The binder, an antibody Fv, covers several helical stretches and a short connecting loop on its target, a co-chaperone DjlA N-terminal domain-containing protein from Planctomycetota. All structures and binding effects here are computed, and none is measured.

Target sequence: MNQQEQIQYLANIYNLAAADTNFQVEEDYLLQEIAKGIGAGYLETRKALDLSGQSDFTVKLPHRYSEKLRCLEDMLFVALSDKKLHEMEKETILTFAKQLGVNQEQMDIIRKETKERLKALGK

Starting design: VH: QVQLVQSGAEVKKPGSSVKVSCKASGYTSAHLAISWVRQAPGQGLEYLGIISINNGNTNYNEKFKGRVTITADKSTSTAYMELSSLRSEDTAVYYCARRDLFGEGGAGVFDVWGQGTMVTVSS VL: DVVMTQSPLSLPVTLGQPASISCRSSQSLVKFKGINFLYWFQQRPGQSPRRLIYEASKRDSGVPDRFSGSGSGTDFTLKISRVEAEDVGVYYCMQFLNGRATFGQGTKLEIK

Binder residues are marked HC (heavy chain) or LC (light chain), and unmarked residues belong to the target. Numbering runs sequentially along each chain rather than by an antibody scheme. Each trial modifies, and is compared with, the best design so far, called the current lead.

## Trial 1

Problem: HC N57, in CDR-H2, hydrogen-bonds to T21 in the target's loop. Is HC N57Y likely to hurt the interaction?

Solution: No, it should help, and it joins the current lead. The tyrosine rests against T21, probably covering more of the loop than asparagine can. Elsewhere, LC E55 gains a hydrogen bond to Y29, while a few other contacts drop away.

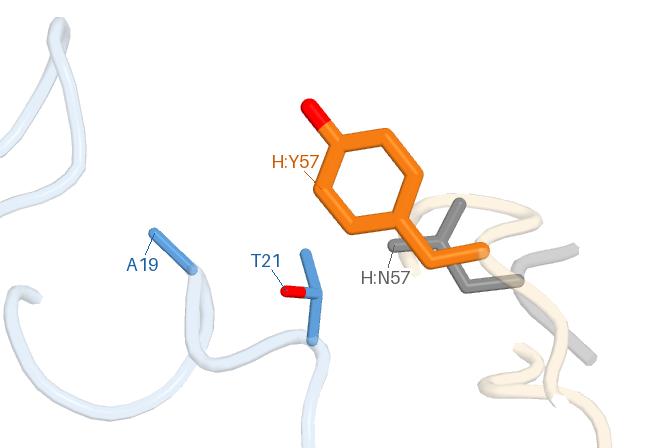
HC N57Y near A19 and T21, with the old side chain gray, the new one orange and target residues blue. Throughout, dashed lines are the polar contacts of just the one model drawn; the text follows the consensus of the predictions, so the two can differ.

## Trial 2

Problem: LC E55, in CDR-L2, lies against Y29 and hydrogen-bonds to it. Should LC E55Y be considered a downgrade?

Solution: Yes, a predicted downgrade. The tyrosine only grazes D28, Y29 and Q32, which apparently cannot repay the lost hydrogen bond.

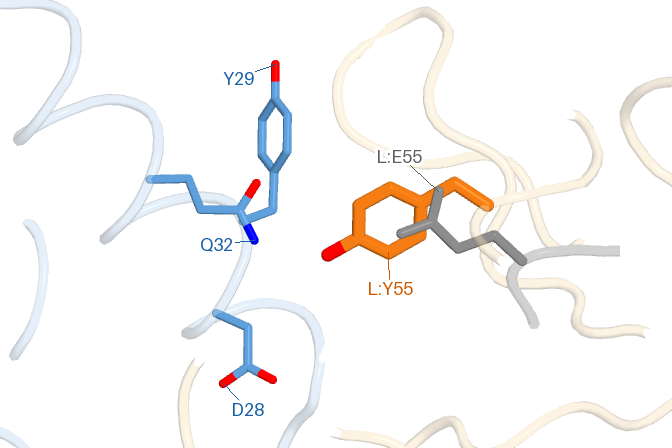
LC E55Y beside D28, Y29 and Q32.

## Trial 3

Problem: HC L101, in CDR-H3, nestles among Y14, D28, L31 and L49. Is HC L101P beneficial, detrimental or neutral?

Solution: Detrimental, as modelled. Proline keeps only a faint contact with D28. It probably leaves this largely hydrophobic patch underfilled and may also constrain the loop.

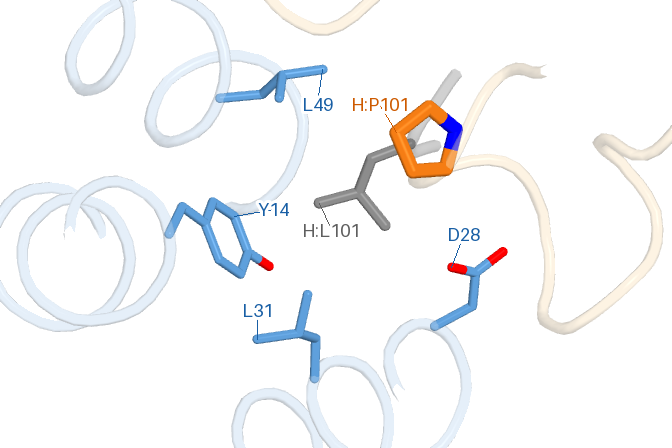
HC L101P with Y14, D28, L31 and L49.

## Trial 4

Problem: HC H31, in CDR-H1, hydrogen-bonds to the Y14 backbone and touches A17 and A18, while LC E55 bonds to Y29. Is HC H31V/LC E55I an upgrade?

Solution: No, a computed downgrade. Valine merely brushes L49 and S52, and isoleucine finds no lasting contact. Neither side chain can hydrogen-bond, a plausible cost, though this trial cannot divide the blame.

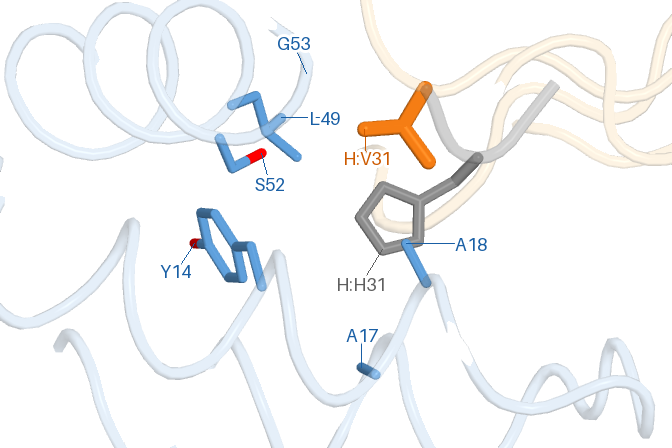
HC H31V with Y14, A17, A18, L49, S52 and G53.

## Trial 5

Problem: HC G105, in CDR-H3, bonds to Q32 through its backbone, and LC F37, in CDR-L1, covers V25, E26 and Y29. Does HC G105L/LC F37R hold the target more firmly?

Solution: No, far less firmly by prediction. Leucine meets Y29 and Q32, while arginine keeps only V25. Losing the aromatic cover, glycine's flexibility or its backbone bond could each contribute.

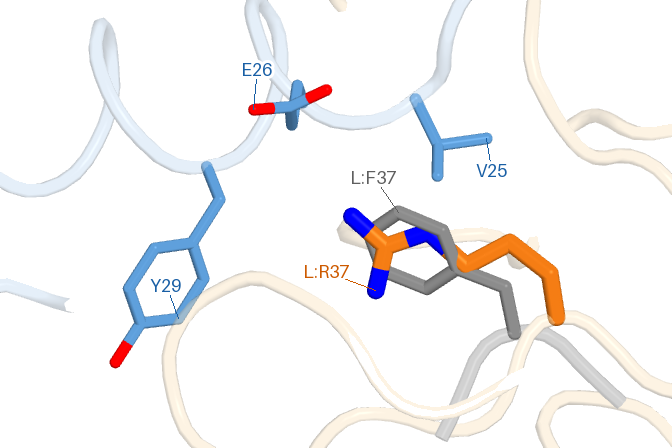
LC F37R beside V25, E26 and Y29.

## Trial 6

Problem: In CDR-H3, HC L101 contacts Y14, D28, L31 and L49, and HC G106 skims V25, D28 and Y29. Is HC L101G/G106R likely to hurt the interaction?

Solution: Yes, it is predicted to hurt greatly. Arginine lies along V25 and Y29 and hydrogen-bonds to Q32, but the new glycine hardly reaches D28. The vacated hydrophobic patch may outweigh those gains, although neither replacement is tested alone.

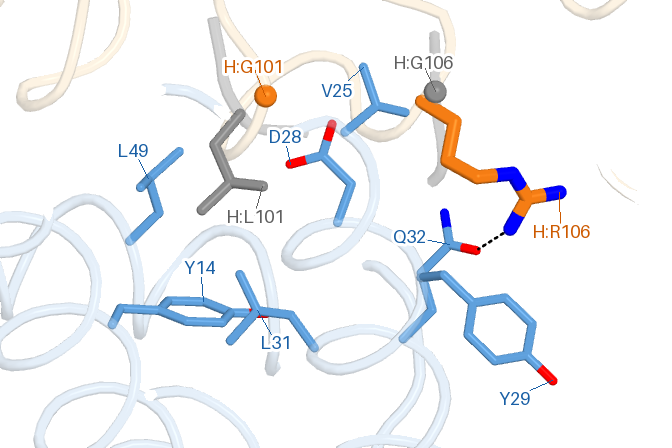
HC L101G/G106R with Y14, V25, D28, Y29, L31, Q32 and L49.

## Trial 7

Problem: HC L101I puts an isomer in place of the leucine that contacts Y14, D28, L31 and L49. Is this a downgrade from the current lead?

Solution: Yes, a modelled downgrade. Isoleucine retains only L31. It branches closer to the backbone, suggesting that shape matters here as well as hydrophobicity.

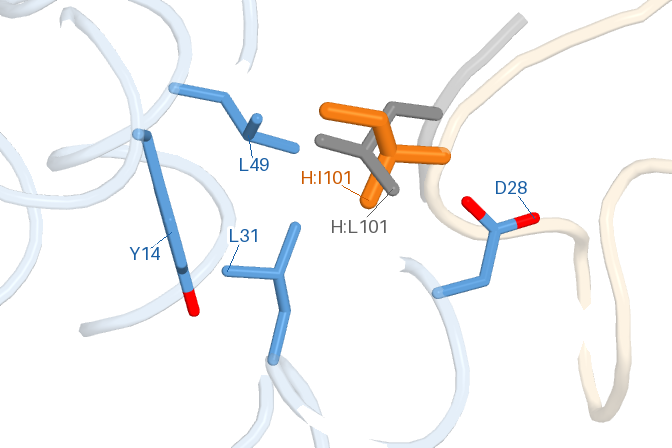
HC L101I with Y14, D28, L31 and L49.

## Trial 8

Problem: HC R99, in CDR-H3, forms a salt bridge with D28 and a hydrogen bond to the Q24 backbone. Choose one label for HC R99Q: beneficial, detrimental or neutral.

Solution: Strongly detrimental, by prediction. The variant cannot be placed reliably on the target, so its contacts are unknown. Shorter, neutral glutamine cannot form the salt bridge, which presumably anchors the loop.

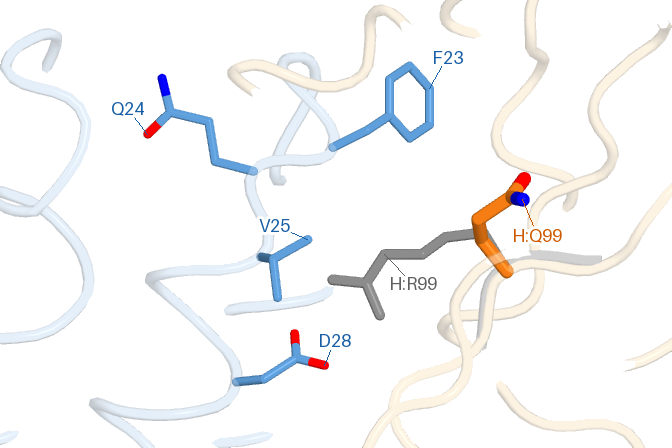
HC R99Q laid onto the earlier design's pose, with F23, Q24, V25 and D28.

## Trial 9

Problem: LC E55 touches Y29 and hydrogen-bonds to it. Is LC E55W an upgrade?

Solution: No, an expected downgrade. Tryptophan presses against D28, Y29 and Q32, but Y29 loses both the hydrogen bond and its contact with LC F37. Added bulk seems a poor substitute for glutamate's polar fit.

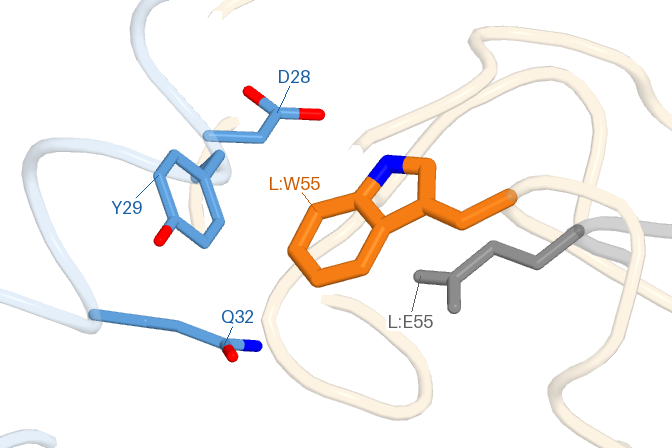
LC E55W beside D28, Y29 and Q32.

## Trial 10

Problem: HC H31 bonds to the Y14 backbone and touches A17 and A18. Does HC H31V alone leave the target bound more firmly?

Solution: No, much less firmly in the model. Valine makes no stable contact, and HC Y27 loses its hydrogen bond to D50, so histidine may help seat CDR-H1. The contacts do not explain why the paired replacement in trial 4 costs less.

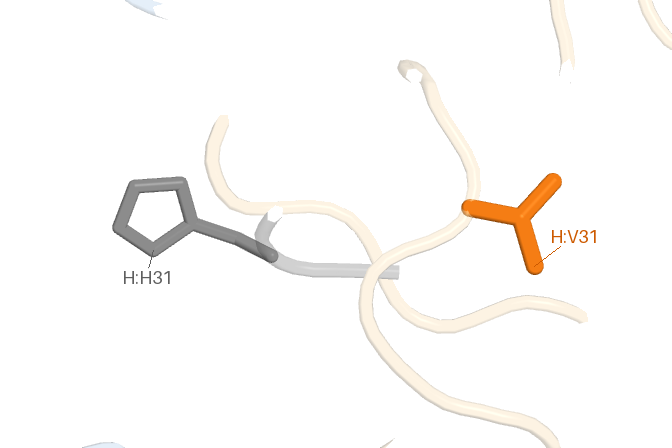
HC H31V, with the old binder laid onto the new pose and no target residues drawn.

## Trial 11

Problem: HC E104, in CDR-H3, only brushes Q32. Is HC E104M likely to hurt the interaction?

Solution: No, it is predicted to help, and it enters the current lead. Methionine just grazes D28 and Q32, but the HC G105 backbone gains a hydrogen bond to D28. Removing a negative charge near D28 may let the loop settle closer.

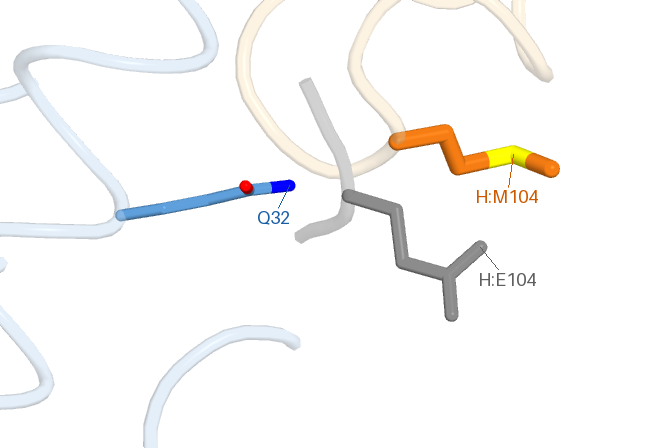
HC E104M near Q32.

## Trial 12

Problem: HC N59, in CDR-H2, rests against F23. Should HC N59M count as a downgrade?

Solution: No, essentially a lateral move in predicted binding, and it is not kept. Methionine also meets F23, suggesting that either side chain serves. Elsewhere, LC K31 loses a salt bridge with E26.

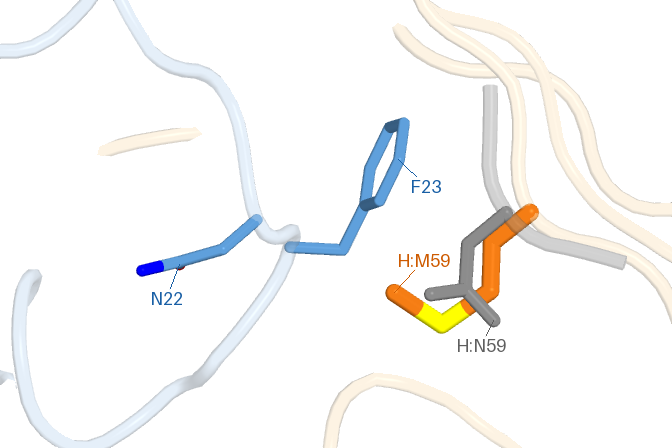
HC N59M beside N22 and F23.

## Trial 13

Problem: In CDR-H3, HC D100 lightly touches D28, and HC M104 skims D28 and Q32. Is HC D100E/M104F beneficial, detrimental or neutral?

Solution: Beneficial, as computed, and both replacements join the current lead. Glutamate forms a salt bridge with R46, phenylalanine lies against Y42, T45, R46 and L49, and the HC A30 backbone bonds to D50. The longer acid and the ring probably secure this helix together, though their separate shares are unknown.

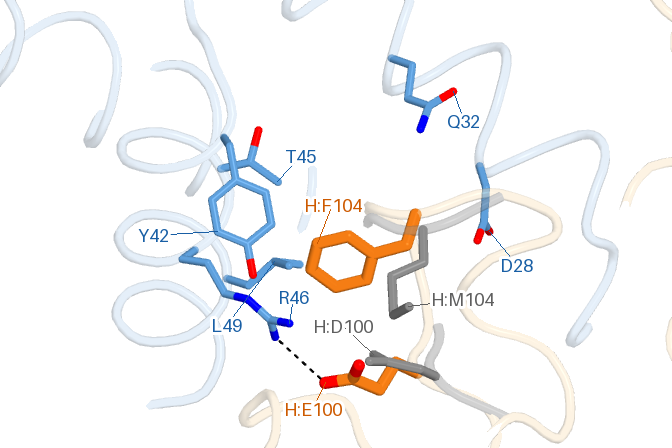
HC D100E/M104F with D28, Q32, Y42, T45, R46 and L49.

## Trial 14

Problem: HC I51, in CDR-H2, makes only glancing contact with F23. Is HC I51T an upgrade?

Solution: No, more of a predicted sidegrade, and the current lead stands. Threonine touches F23 just as lightly, so this side chain probably contributes little to the interface.

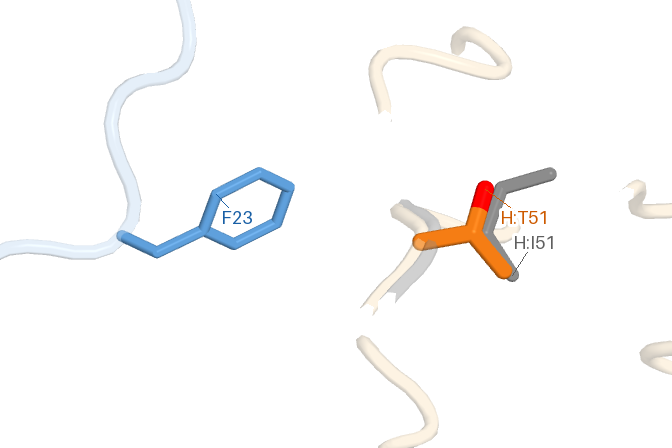
HC I51T near F23.

## Trial 15

Problem: HC E100 forms a salt bridge with R46. Does HC E100H hold the target more firmly than the current lead does?

Solution: No, far less firmly, as modelled. Histidine loses the bridge and scarcely reaches D28. The HC A30 bond to D50 and the HC F102 contact with Y14 also disappear, suggesting that the charge pair steadies neighbouring contacts.

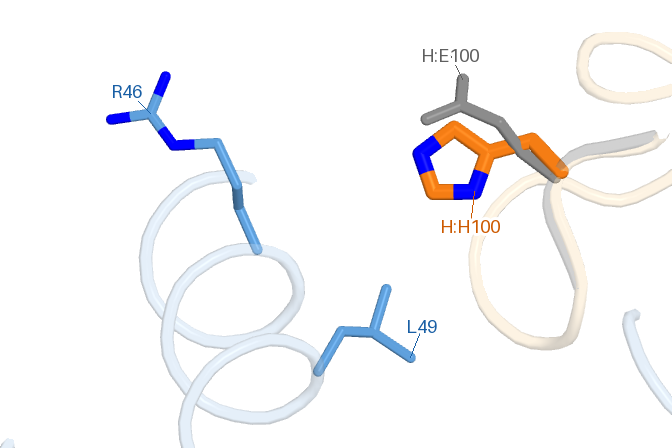
HC E100H with R46 and L49.

## Trial 16

Problem: HC A30, in CDR-H1, bonds to D50 through its backbone, and HC I50, in CDR-H2, sits against F23. Is HC A30K/I50N likely to hurt the interaction?

Solution: Yes, the predicted harm is large. Lysine only grazes G53, asparagine has no persistent contact, and F23 also loses HC A33 and HC S52. Disrupting the cradle around F23 is a plausible cause, but the lost backbone bond may matter too.

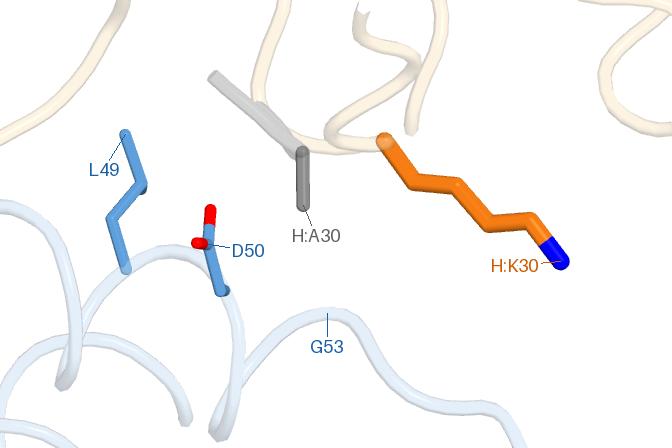
HC A30K near L49, D50 and G53.

## Trial 17

Problem: HC F102, in CDR-H3, now contacts Y14, A17, A18, L31 and L49, and its backbone bonds to D28. LC K33, in CDR-L1, forms a salt bridge with E33 and touches L121. Is HC F102W/LC K33E a downgrade?

Solution: Yes, a large computed downgrade. Tryptophan stays in the patch but loses Y14 and the D28 bond, and two nearby backbone bonds vanish. Glutamate merely brushes A120, L121 and K123. Crowding by the larger ring, repulsion from E33, or both may be responsible.

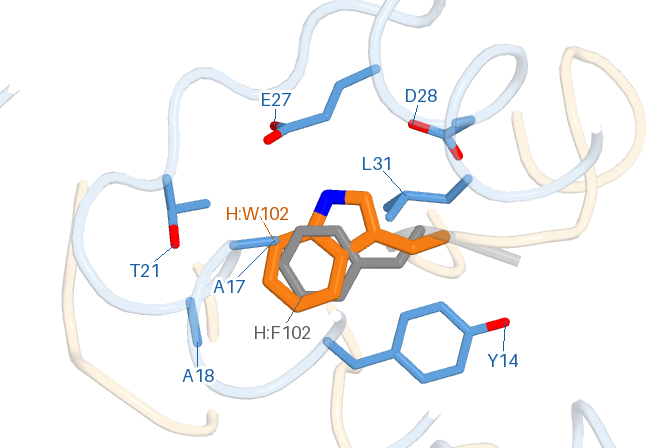
HC F102W with Y14, A17, A18, T21, E27, D28 and L31.

## What this target wants

The best design carries HC N57Y/D100E/E104F and is predicted to bind far better than the start, with a confidently modelled interface.

Final design: VH: QVQLVQSGAEVKKPGSSVKVSCKASGYTSAHLAISWVRQAPGQGLEYLGIISINNGYTNYNEKFKGRVTITADKSTSTAYMELSSLRSEDTAVYYCARRELFGFGGAGVFDVWGQGTMVTVSS VL: DVVMTQSPLSLPVTLGQPASISCRSSQSLVKFKGINFLYWFQQRPGQSPRRLIYEASKRDSGVPDRFSGSGSGTDFTLKISRVEAEDVGVYYCMQFLNGRATFGQGTKLEIK

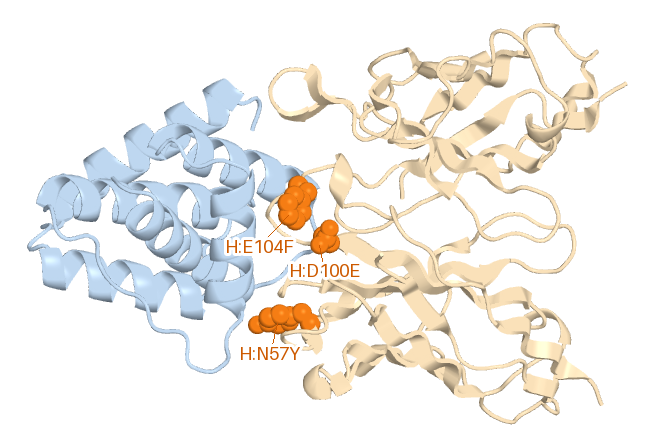
The whole final complex, with the target pale blue, the binder pale orange and side chains that differ from the start as orange spheres.

The predictions favor two charged anchors in CDR-H3: arginine at HC 99 for D28, and glutamate at HC 100 for R46. They also favor well-fitted hydrophobic side chains. In the final model, HC F102 fills the patch around Y14, L31 and L49, HC F104 covers the helix from Y42 to L49, and HC L101 has shifted to F23.

Along the target's loop, the favored arrangement has tyrosine at HC 57 against T21 and keeps isoleucine at HC 50 beside F23. Histidine at HC 31, which ends up bonded to S52, and glutamate at LC 55, bonded to Y29, supply polar contacts. HC 51 and HC 59 tolerate the one replacement tried at each.

The predictions argue against neutralizing either anchor, shortening or reshaping HC L101, putting valine at HC 31, or placing a large aromatic at LC 55. Keeping HC I50, HC F102, LC K33 and LC F37 also looks prudent, though that evidence comes only from paired replacements.